How does an antibody grip a surface where charged and oily side chains sit side by side? Covering the oily groups frees them from water, but covering a charge is costly unless it finds a polar partner. That is the problem at this site on sugar fermentation stimulation protein B, a patch of helices and loops. Every structure and binding outcome here is a computed prediction, and nothing comes from an experiment.

Our target is: MEQKLIDWHPADIIAALRKRGTSMAAESRRSGLSSSTLANVLTRPWPKGEMIIARAIGTEPWVIWPSRYHDPITHEFIDRSKLIRKDRRRHSKA

Our starting antibody Fv is: VH: EVKLVESGGGLVKLGGSLKLSCAASGFNFKIYFMSWVRQTPEKRLELVAAITGMMKDTYYPDTVKGLFTISRDNAKNTLYLQMSRLKSEDTALYYCTRIGFFPSGFQKFDYWGQGTSVTVSS VL: DIVLTQSTSSLSASLGDRVTITCRASQDISYSLSWYQQRPDGTVKLLIYYAKDLASGVPSRFSGSGSGTDYSLTITNLEQEDIATYFCQQNEGPYLFTFGGGTKLEIK

H: marks the binder's heavy chain and L: its light chain, while residues without a prefix belong to the target. Numbering runs sequentially along each chain.

## Design 1: Across the heavy-chain loops

We mutate H:Phe33 to Gly, H:Lys56 to Ile and H:Phe101 to Gln, and predicted affinity decreases. In CDR-H1, H:Phe33 rests against Thr59 and Glu60, contacts that glycine cannot keep. In CDR-H3, glutamine trades packing on Thr59 and Val63 for a hydrogen bond to Thr59. H:Lys56, in CDR-H2, has only a brush with Glu60 to lose. The binder shifts, plausibly because both rings are gone, though the mutations are not separated. The starting design remains the current lead.

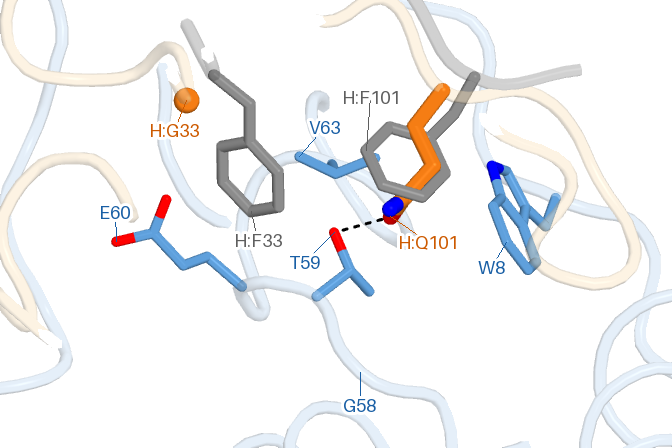
H:Phe101 to Gln and H:Phe33 to Gly, with old side chains gray, new ones orange, and the target's Trp8, Gly58, Thr59, Glu60 and Val63 blue. Dashes in these pictures mark polar contacts in a single prediction; the text counts only contacts that most of the models share.

## Design 2: A glycine in CDR-H3

H:Gly100 to Leu gives a predicted gain. Neither residue holds a steady contact with the target, but others gain packing: H:Phe33 on Val63, H:Thr52 on Glu60 and H:Phe101 on Ile57. Leucine allows fewer backbone shapes than glycine, so it may help by settling the loop. This becomes the current lead.

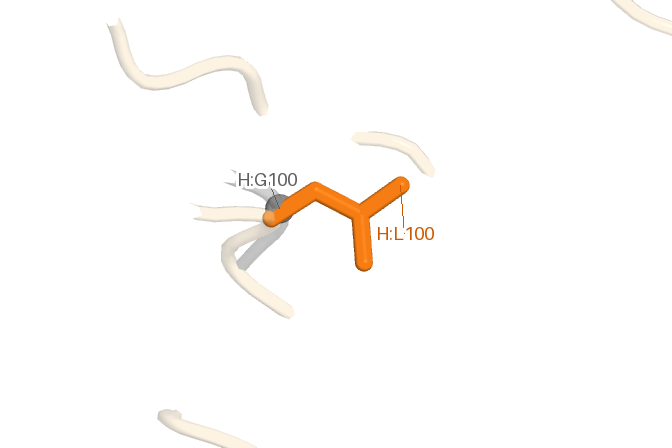
H:Gly100 to Leu, with no target residue near enough to draw.

## Design 3: CDR-H2 and CDR-H3 together

Combining H:Thr52 to His, H:Gly53 to Arg and H:Phe101 to Tyr brings a large predicted loss. In the current lead, H:Thr52 and the H:Gly53 backbone meet Glu60, while H:Phe101 nestles among Trp8, Ile57, Gly58, Thr59 and Val63. The variant cannot be placed reliably on the target, so crowding near Glu60 is only a guess.

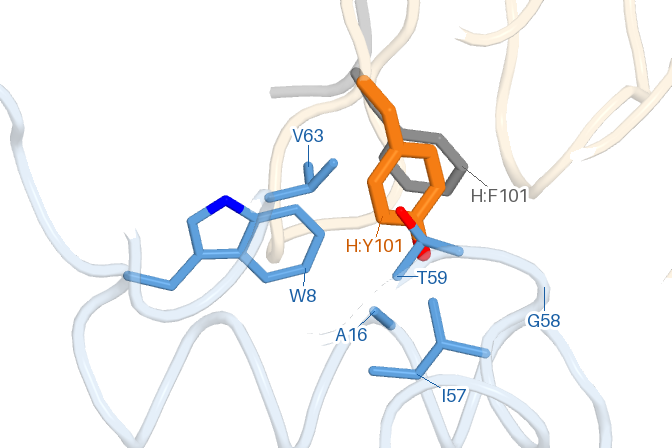
H:Phe101 to Tyr, overlaid on the earlier pose among Trp8, Ala16, Ile57, Gly58, Thr59 and Val63.

## Design 4: The base of CDR-H3

With H:Asp110 to Thr, predicted affinity decreases. Neither side chain steadily engages the target here, yet H:Thr52 loses its packing on Glu60, as does L:Tyr95 on Gly58. The effect seems indirect, perhaps through the loop's shape.

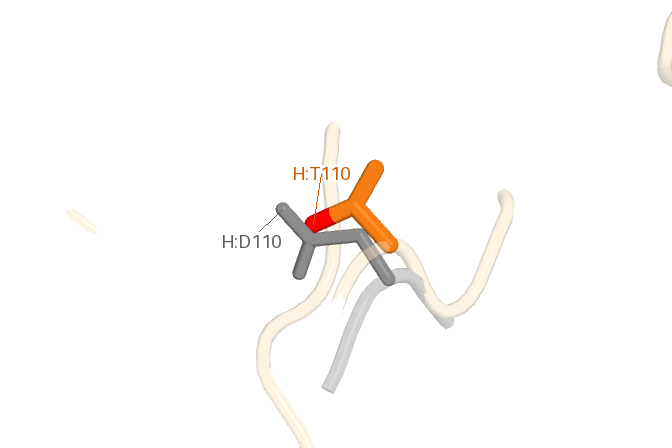
H:Asp110 to Thr, with no target residue in drawing range.

## Design 5: A tyrosine in CDR-L3

L:Tyr95 to Gln produces a predicted loss. Tyrosine lies against Gly58 and hydrogen bonds to its backbone, whereas glutamine makes no lasting contact. The packing gained in Design 2 also disappears. A target glycine leaves its backbone accessible, which probably suits a flat ring with a polar tip.

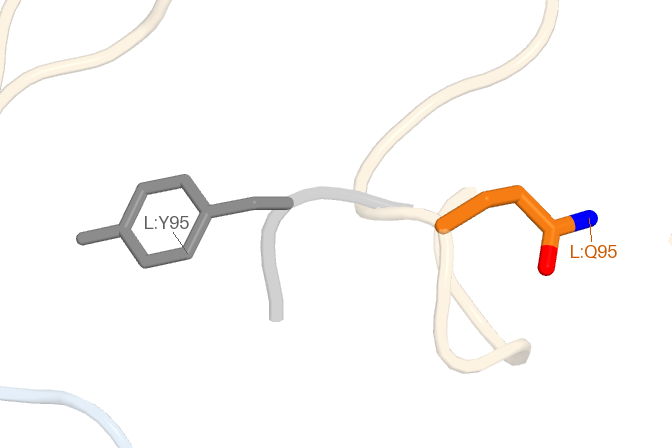
L:Tyr95 to Gln, with the old binder overlaid on the new pose and no target residue near enough to draw.

## Design 6: Charge in the heavy chain

We mutate H:Asp57 to Ser, H:Phe101 to Arg and H:Ser104 to Arg, and predicted affinity decreases sharply. The CDR-H2 salt bridge from H:Asp57 to Arg55 vanishes. H:Arg101 bonds to the Gly58 backbone, but gives up the ring's packing and brings positive charge near Arg20. H:Arg104 forms a salt bridge with Asp12, replacing serine's hydrogen bonds to Asp12 and Lys19. The binder shifts and sheds CDR-L3 contacts. The new charge pair apparently cannot repay these costs.

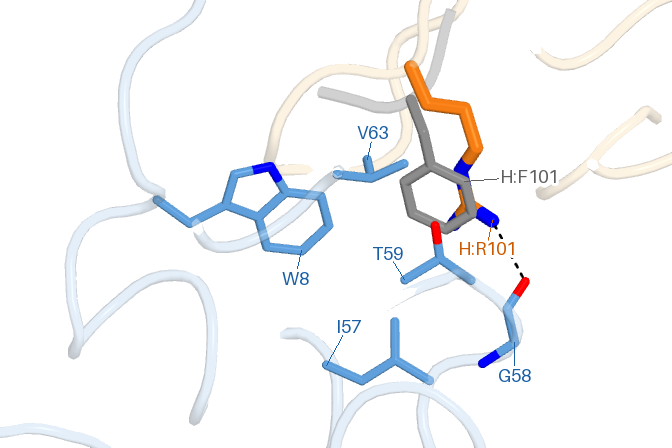
H:Phe101 to Arg among Trp8, Ile57, Gly58, Thr59 and Val63.

## Design 7: A tyrosine in CDR-H2

A predicted loss follows H:Tyr59 to Gln. Tyrosine only grazes Arg20 and Gly58, and glutamine holds neither. Contacts elsewhere also go, including the H:Ser104 hydrogen bond to Asp12, so the ring may help position the wider interface.

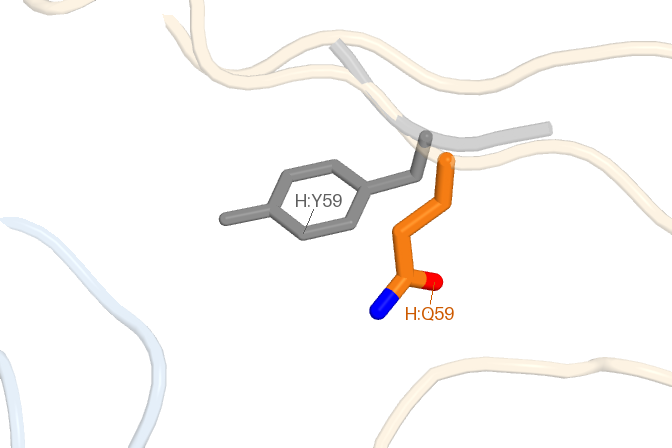
H:Tyr59 to Gln, with the old binder overlaid on the new pose and no target residue in drawing range.

## Design 8: A methionine in CDR-H2

Predicted affinity decreases with H:Met54 to Thr. The backbone bond to Glu60 and packing on Trp62 survive, but threonine no longer reaches Phe77. Although H:Lys30 picks up Phe77 and H:Thr52 gains a hydrogen bond to Glu60, a long, flexible side chain seems better suited to spanning the aromatic pair.

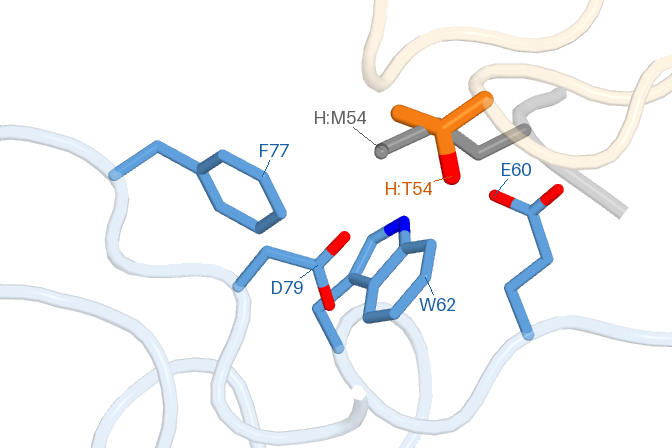
H:Met54 to Thr beside Glu60, Trp62, Phe77 and Asp79.

## Design 9: A glycine in CDR-H2

H:Gly53 to Asn alone causes a large predicted loss. Glycine bonds to Glu60 through its backbone, while the variant has no dependable placement. That close approach may leave no room for a side chain, or require a turn that glycine makes easily. Either reading also fits Design 3.

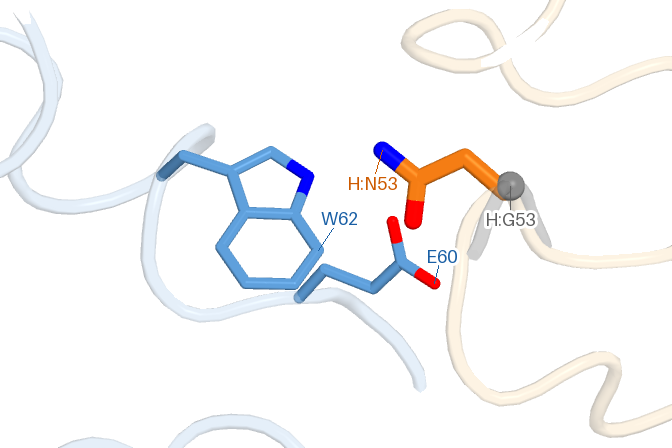
H:Gly53 to Asn, overlaid on the earlier pose beside Glu60 and Trp62.

## Design 10: A proline in CDR-H3

When we mutate H:Pro103 to Gln, predicted affinity decreases. Proline presses against Trp8 and Asp12, but glutamine merely skims Asp12, and packing on Ile57, Gly58 and Glu60 thins elsewhere. Proline likely supplies both a compact nonpolar surface and a restrained backbone.

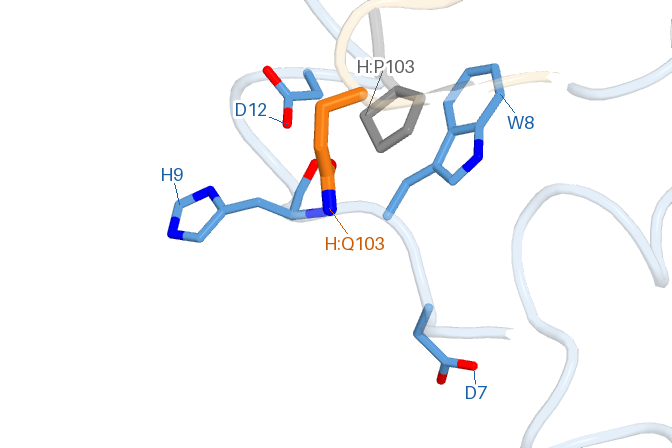
H:Pro103 to Gln near Asp7, Trp8, His9 and Asp12.

## Design 11: A phenylalanine in CDR-H3

With H:Phe102 to Leu, predicted affinity increases. Both side chains make only glancing contact with Trp8, so the contacts do not explain the gain. The mutation joins H:Leu100 in the current lead.

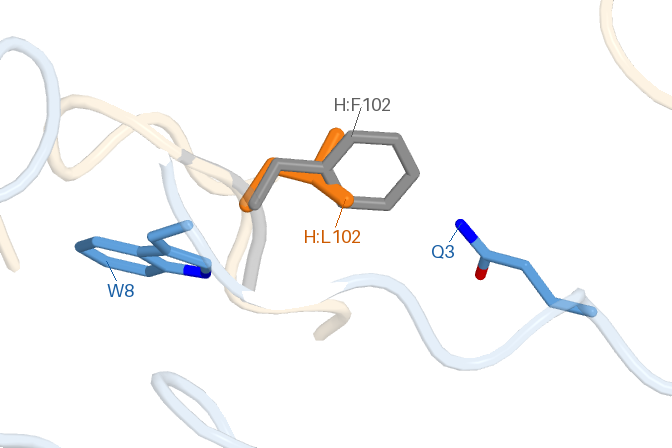
H:Phe102 to Leu near Gln3 and Trp8.

## Design 12: Smaller side chains

Together, H:Ile31 to Ala, H:Tyr59 to Asp and H:Leu100 to Val give a predicted loss. In the current lead, H:Tyr59 now rests on Gly58, while H:Ile31 and H:Leu100 brush Glu60 and Gln3, respectively. None of the replacements keeps a steady contact, and L:Tyr95 also releases Gly58. This fits a supporting role for H:Tyr59, as in Design 7, but any of the mutations could contribute.

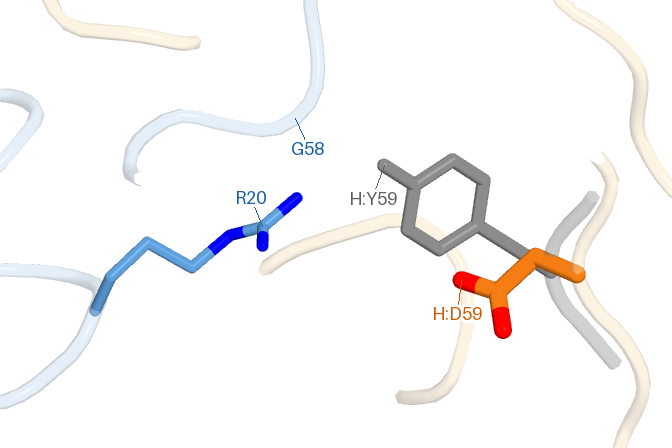
H:Tyr59 to Asp near Arg20 and Gly58.

## Design 13: A serine in CDR-H3

H:Ser104 to Ile decreases predicted affinity. The backbone bond to Lys19 stays, but serine's hydrogen bond to Asp12 gives way to packing on Asp12 and Ala15. This looks like our opening problem: an oily group covers a carboxylate and deprives it of a polar partner.

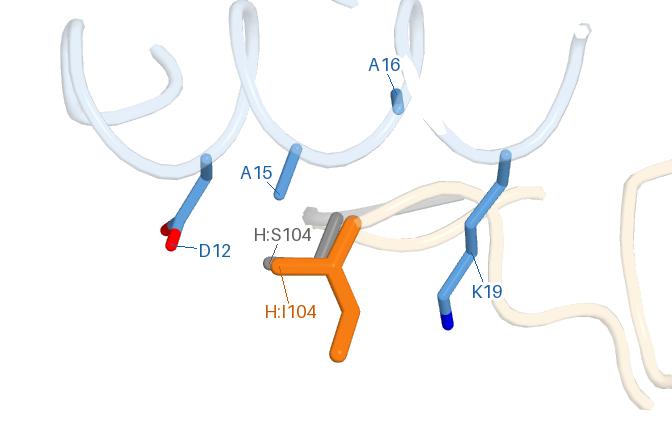
H:Ser104 to Ile beside Asp12, Ala15, Ala16 and Lys19.

## Design 14: An isoleucine in CDR-H1

From H:Ile31 to Met we get a predicted gain. Isoleucine meets Trp62 and Phe77 in the starting design, but in the current lead it only grazes Glu60. Methionine recovers that aromatic patch, probably through its longer, unbranched reach. We carry it forward.

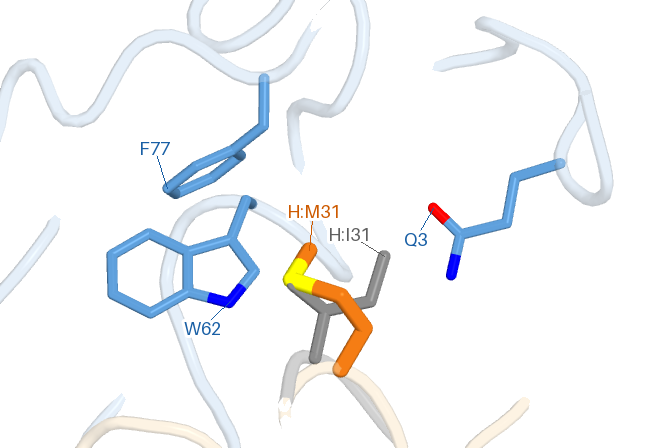
H:Ile31 to Met near Gln3, Trp62 and Phe77.

## Design 15: CDR-H3 and CDR-L3 together

We combine H:Lys108 to Pro, H:Asp110 to Thr and L:Gly93 to Phe, and predicted affinity increases. L:Phe93 lies against Lys19, which glycine hardly reaches; lysine's hydrocarbon stem can offer a ring a good surface. H:Pro108 brushes Met1 and H:Thr110 packs against it, where neither predecessor has a steady contact. H:Tyr32 and H:Arg98 also gain hydrogen bonds to the backbones of Gln3 and Met1.

Recall that H:Asp110 to Thr alone is a predicted loss in Design 4. Its effect may depend on its neighbors, or the other mutations may outweigh it. All three enter the current lead and share the credit.

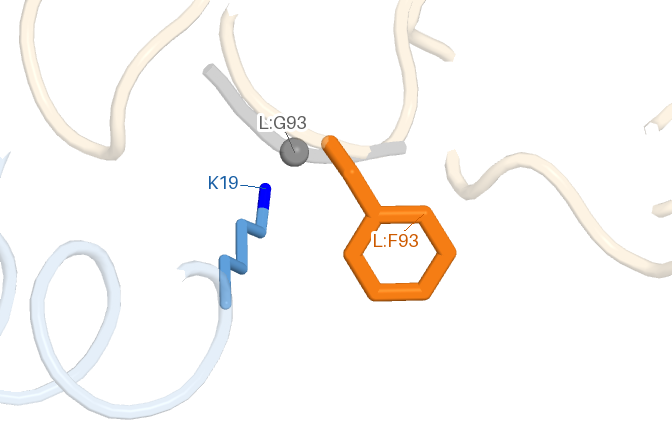
L:Gly93 to Phe beside Lys19.

## Design 16: Histidines in the heavy chain

H:Phe33 to His, H:Met54 to His and H:Ser104 to His yield a predicted loss. H:His33 keeps Glu60 but exchanges packing on Thr59 and Val63 for a hydrogen bond to Thr59. H:His54 and H:His104 retain their predecessors' contacts, with added packing on Asp12, and L:Glu92 gains a salt bridge to Lys19. Weaker nonpolar packing by H:His33 is a possible cause, though it is not isolated.

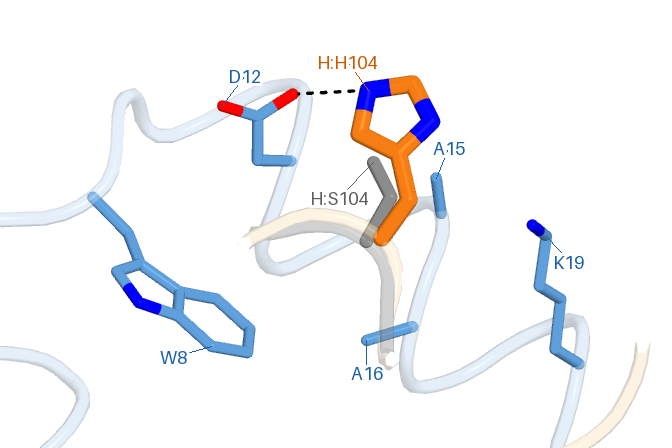
H:Ser104 to His near Trp8, Asp12, Ala15, Ala16 and Lys19.

## Design 17: Facing the target's N-terminus

With H:Tyr32 to Arg, H:Arg98 to Lys and H:Leu102 to Trp, predicted affinity decreases steeply. In CDR-H1, H:Arg32 forms a salt bridge with Glu2, replacing tyrosine's hydrogen bond there and its hold on Gln3. In CDR-H3, H:Lys98 keeps the bridge to Glu2 but loses the Met1 backbone. H:Trp102 leans on Lys4 instead of skimming Met1 and Trp8. Charge pairing may be a poor substitute for these backbone bonds, though tryptophan's bulk could also matter. The current lead stands.

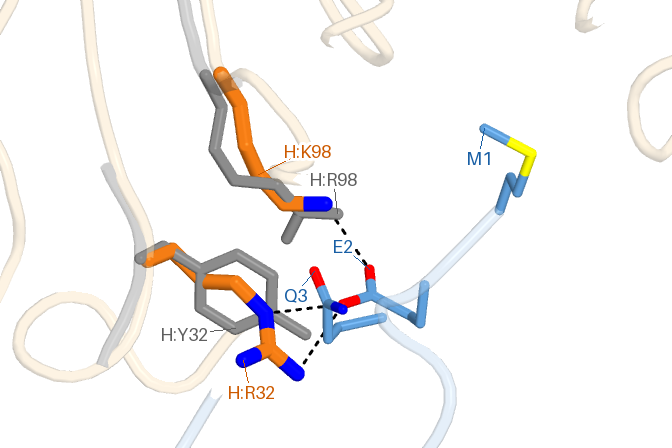
H:Tyr32 to Arg and H:Arg98 to Lys beside Met1, Glu2 and Gln3.

## What this target asks of a binder

The best overall is Design 15, a large predicted gain over the start, with a confidently modelled interface. It carries H:Ile31 to Met, H:Gly100 to Leu, H:Phe102 to Leu, H:Lys108 to Pro, H:Asp110 to Thr and L:Gly93 to Phe.

Its sequence is: VH: EVKLVESGGGLVKLGGSLKLSCAASGFNFKMYFMSWVRQTPEKRLELVAAITGMMKDTYYPDTVKGLFTISRDNAKNTLYLQMSRLKSEDTALYYCTRILFLPSGFQPFTYWGQGTSVTVSS VL: DIVLTQSTSSLSASLGDRVTITCRASQDISYSLSWYQQRPDGTVKLLIYYAKDLASGVPSRFSGSGSGTDYSLTITNLEQEDIATYFCQQNEFPYLFTFGGGTKLEIK

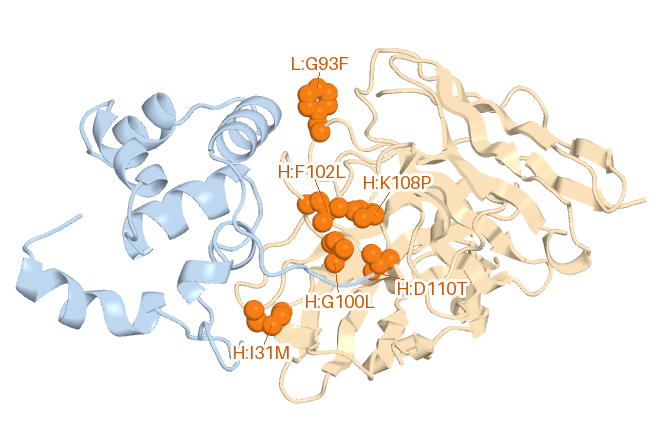
The final complex, with the target pale blue, the binder pale orange and side chains that differ from the start as orange spheres.

The predictions favor nonpolar rings at the center: H:Phe33 and H:Phe101 around Thr59, with H:Pro103 against Trp8. They favor long, flexible H:Met31 and H:Met54 across Trp62 and Phe77, and L:Tyr95 on Gly58 with H:Tyr59 nearby.

Around that packing, they favor specific partners for the target's charges. Glu60 takes the backbone of H:Gly53, H:Met54 and H:Met55, Arg55 takes acidic H:Asp57, and Asp12 takes small, polar H:Ser104. H:Tyr32 and H:Arg98 bond to the N-terminus while H:Leu100 packs along it, and L:Phe93 covers Lys19.

They disfavor adding a side chain at H:Gly53, shortening H:Met54, facing Asp12 with an oily group, and exchanging the packing rings for polar or charged residues, even when a new hydrogen bond appears.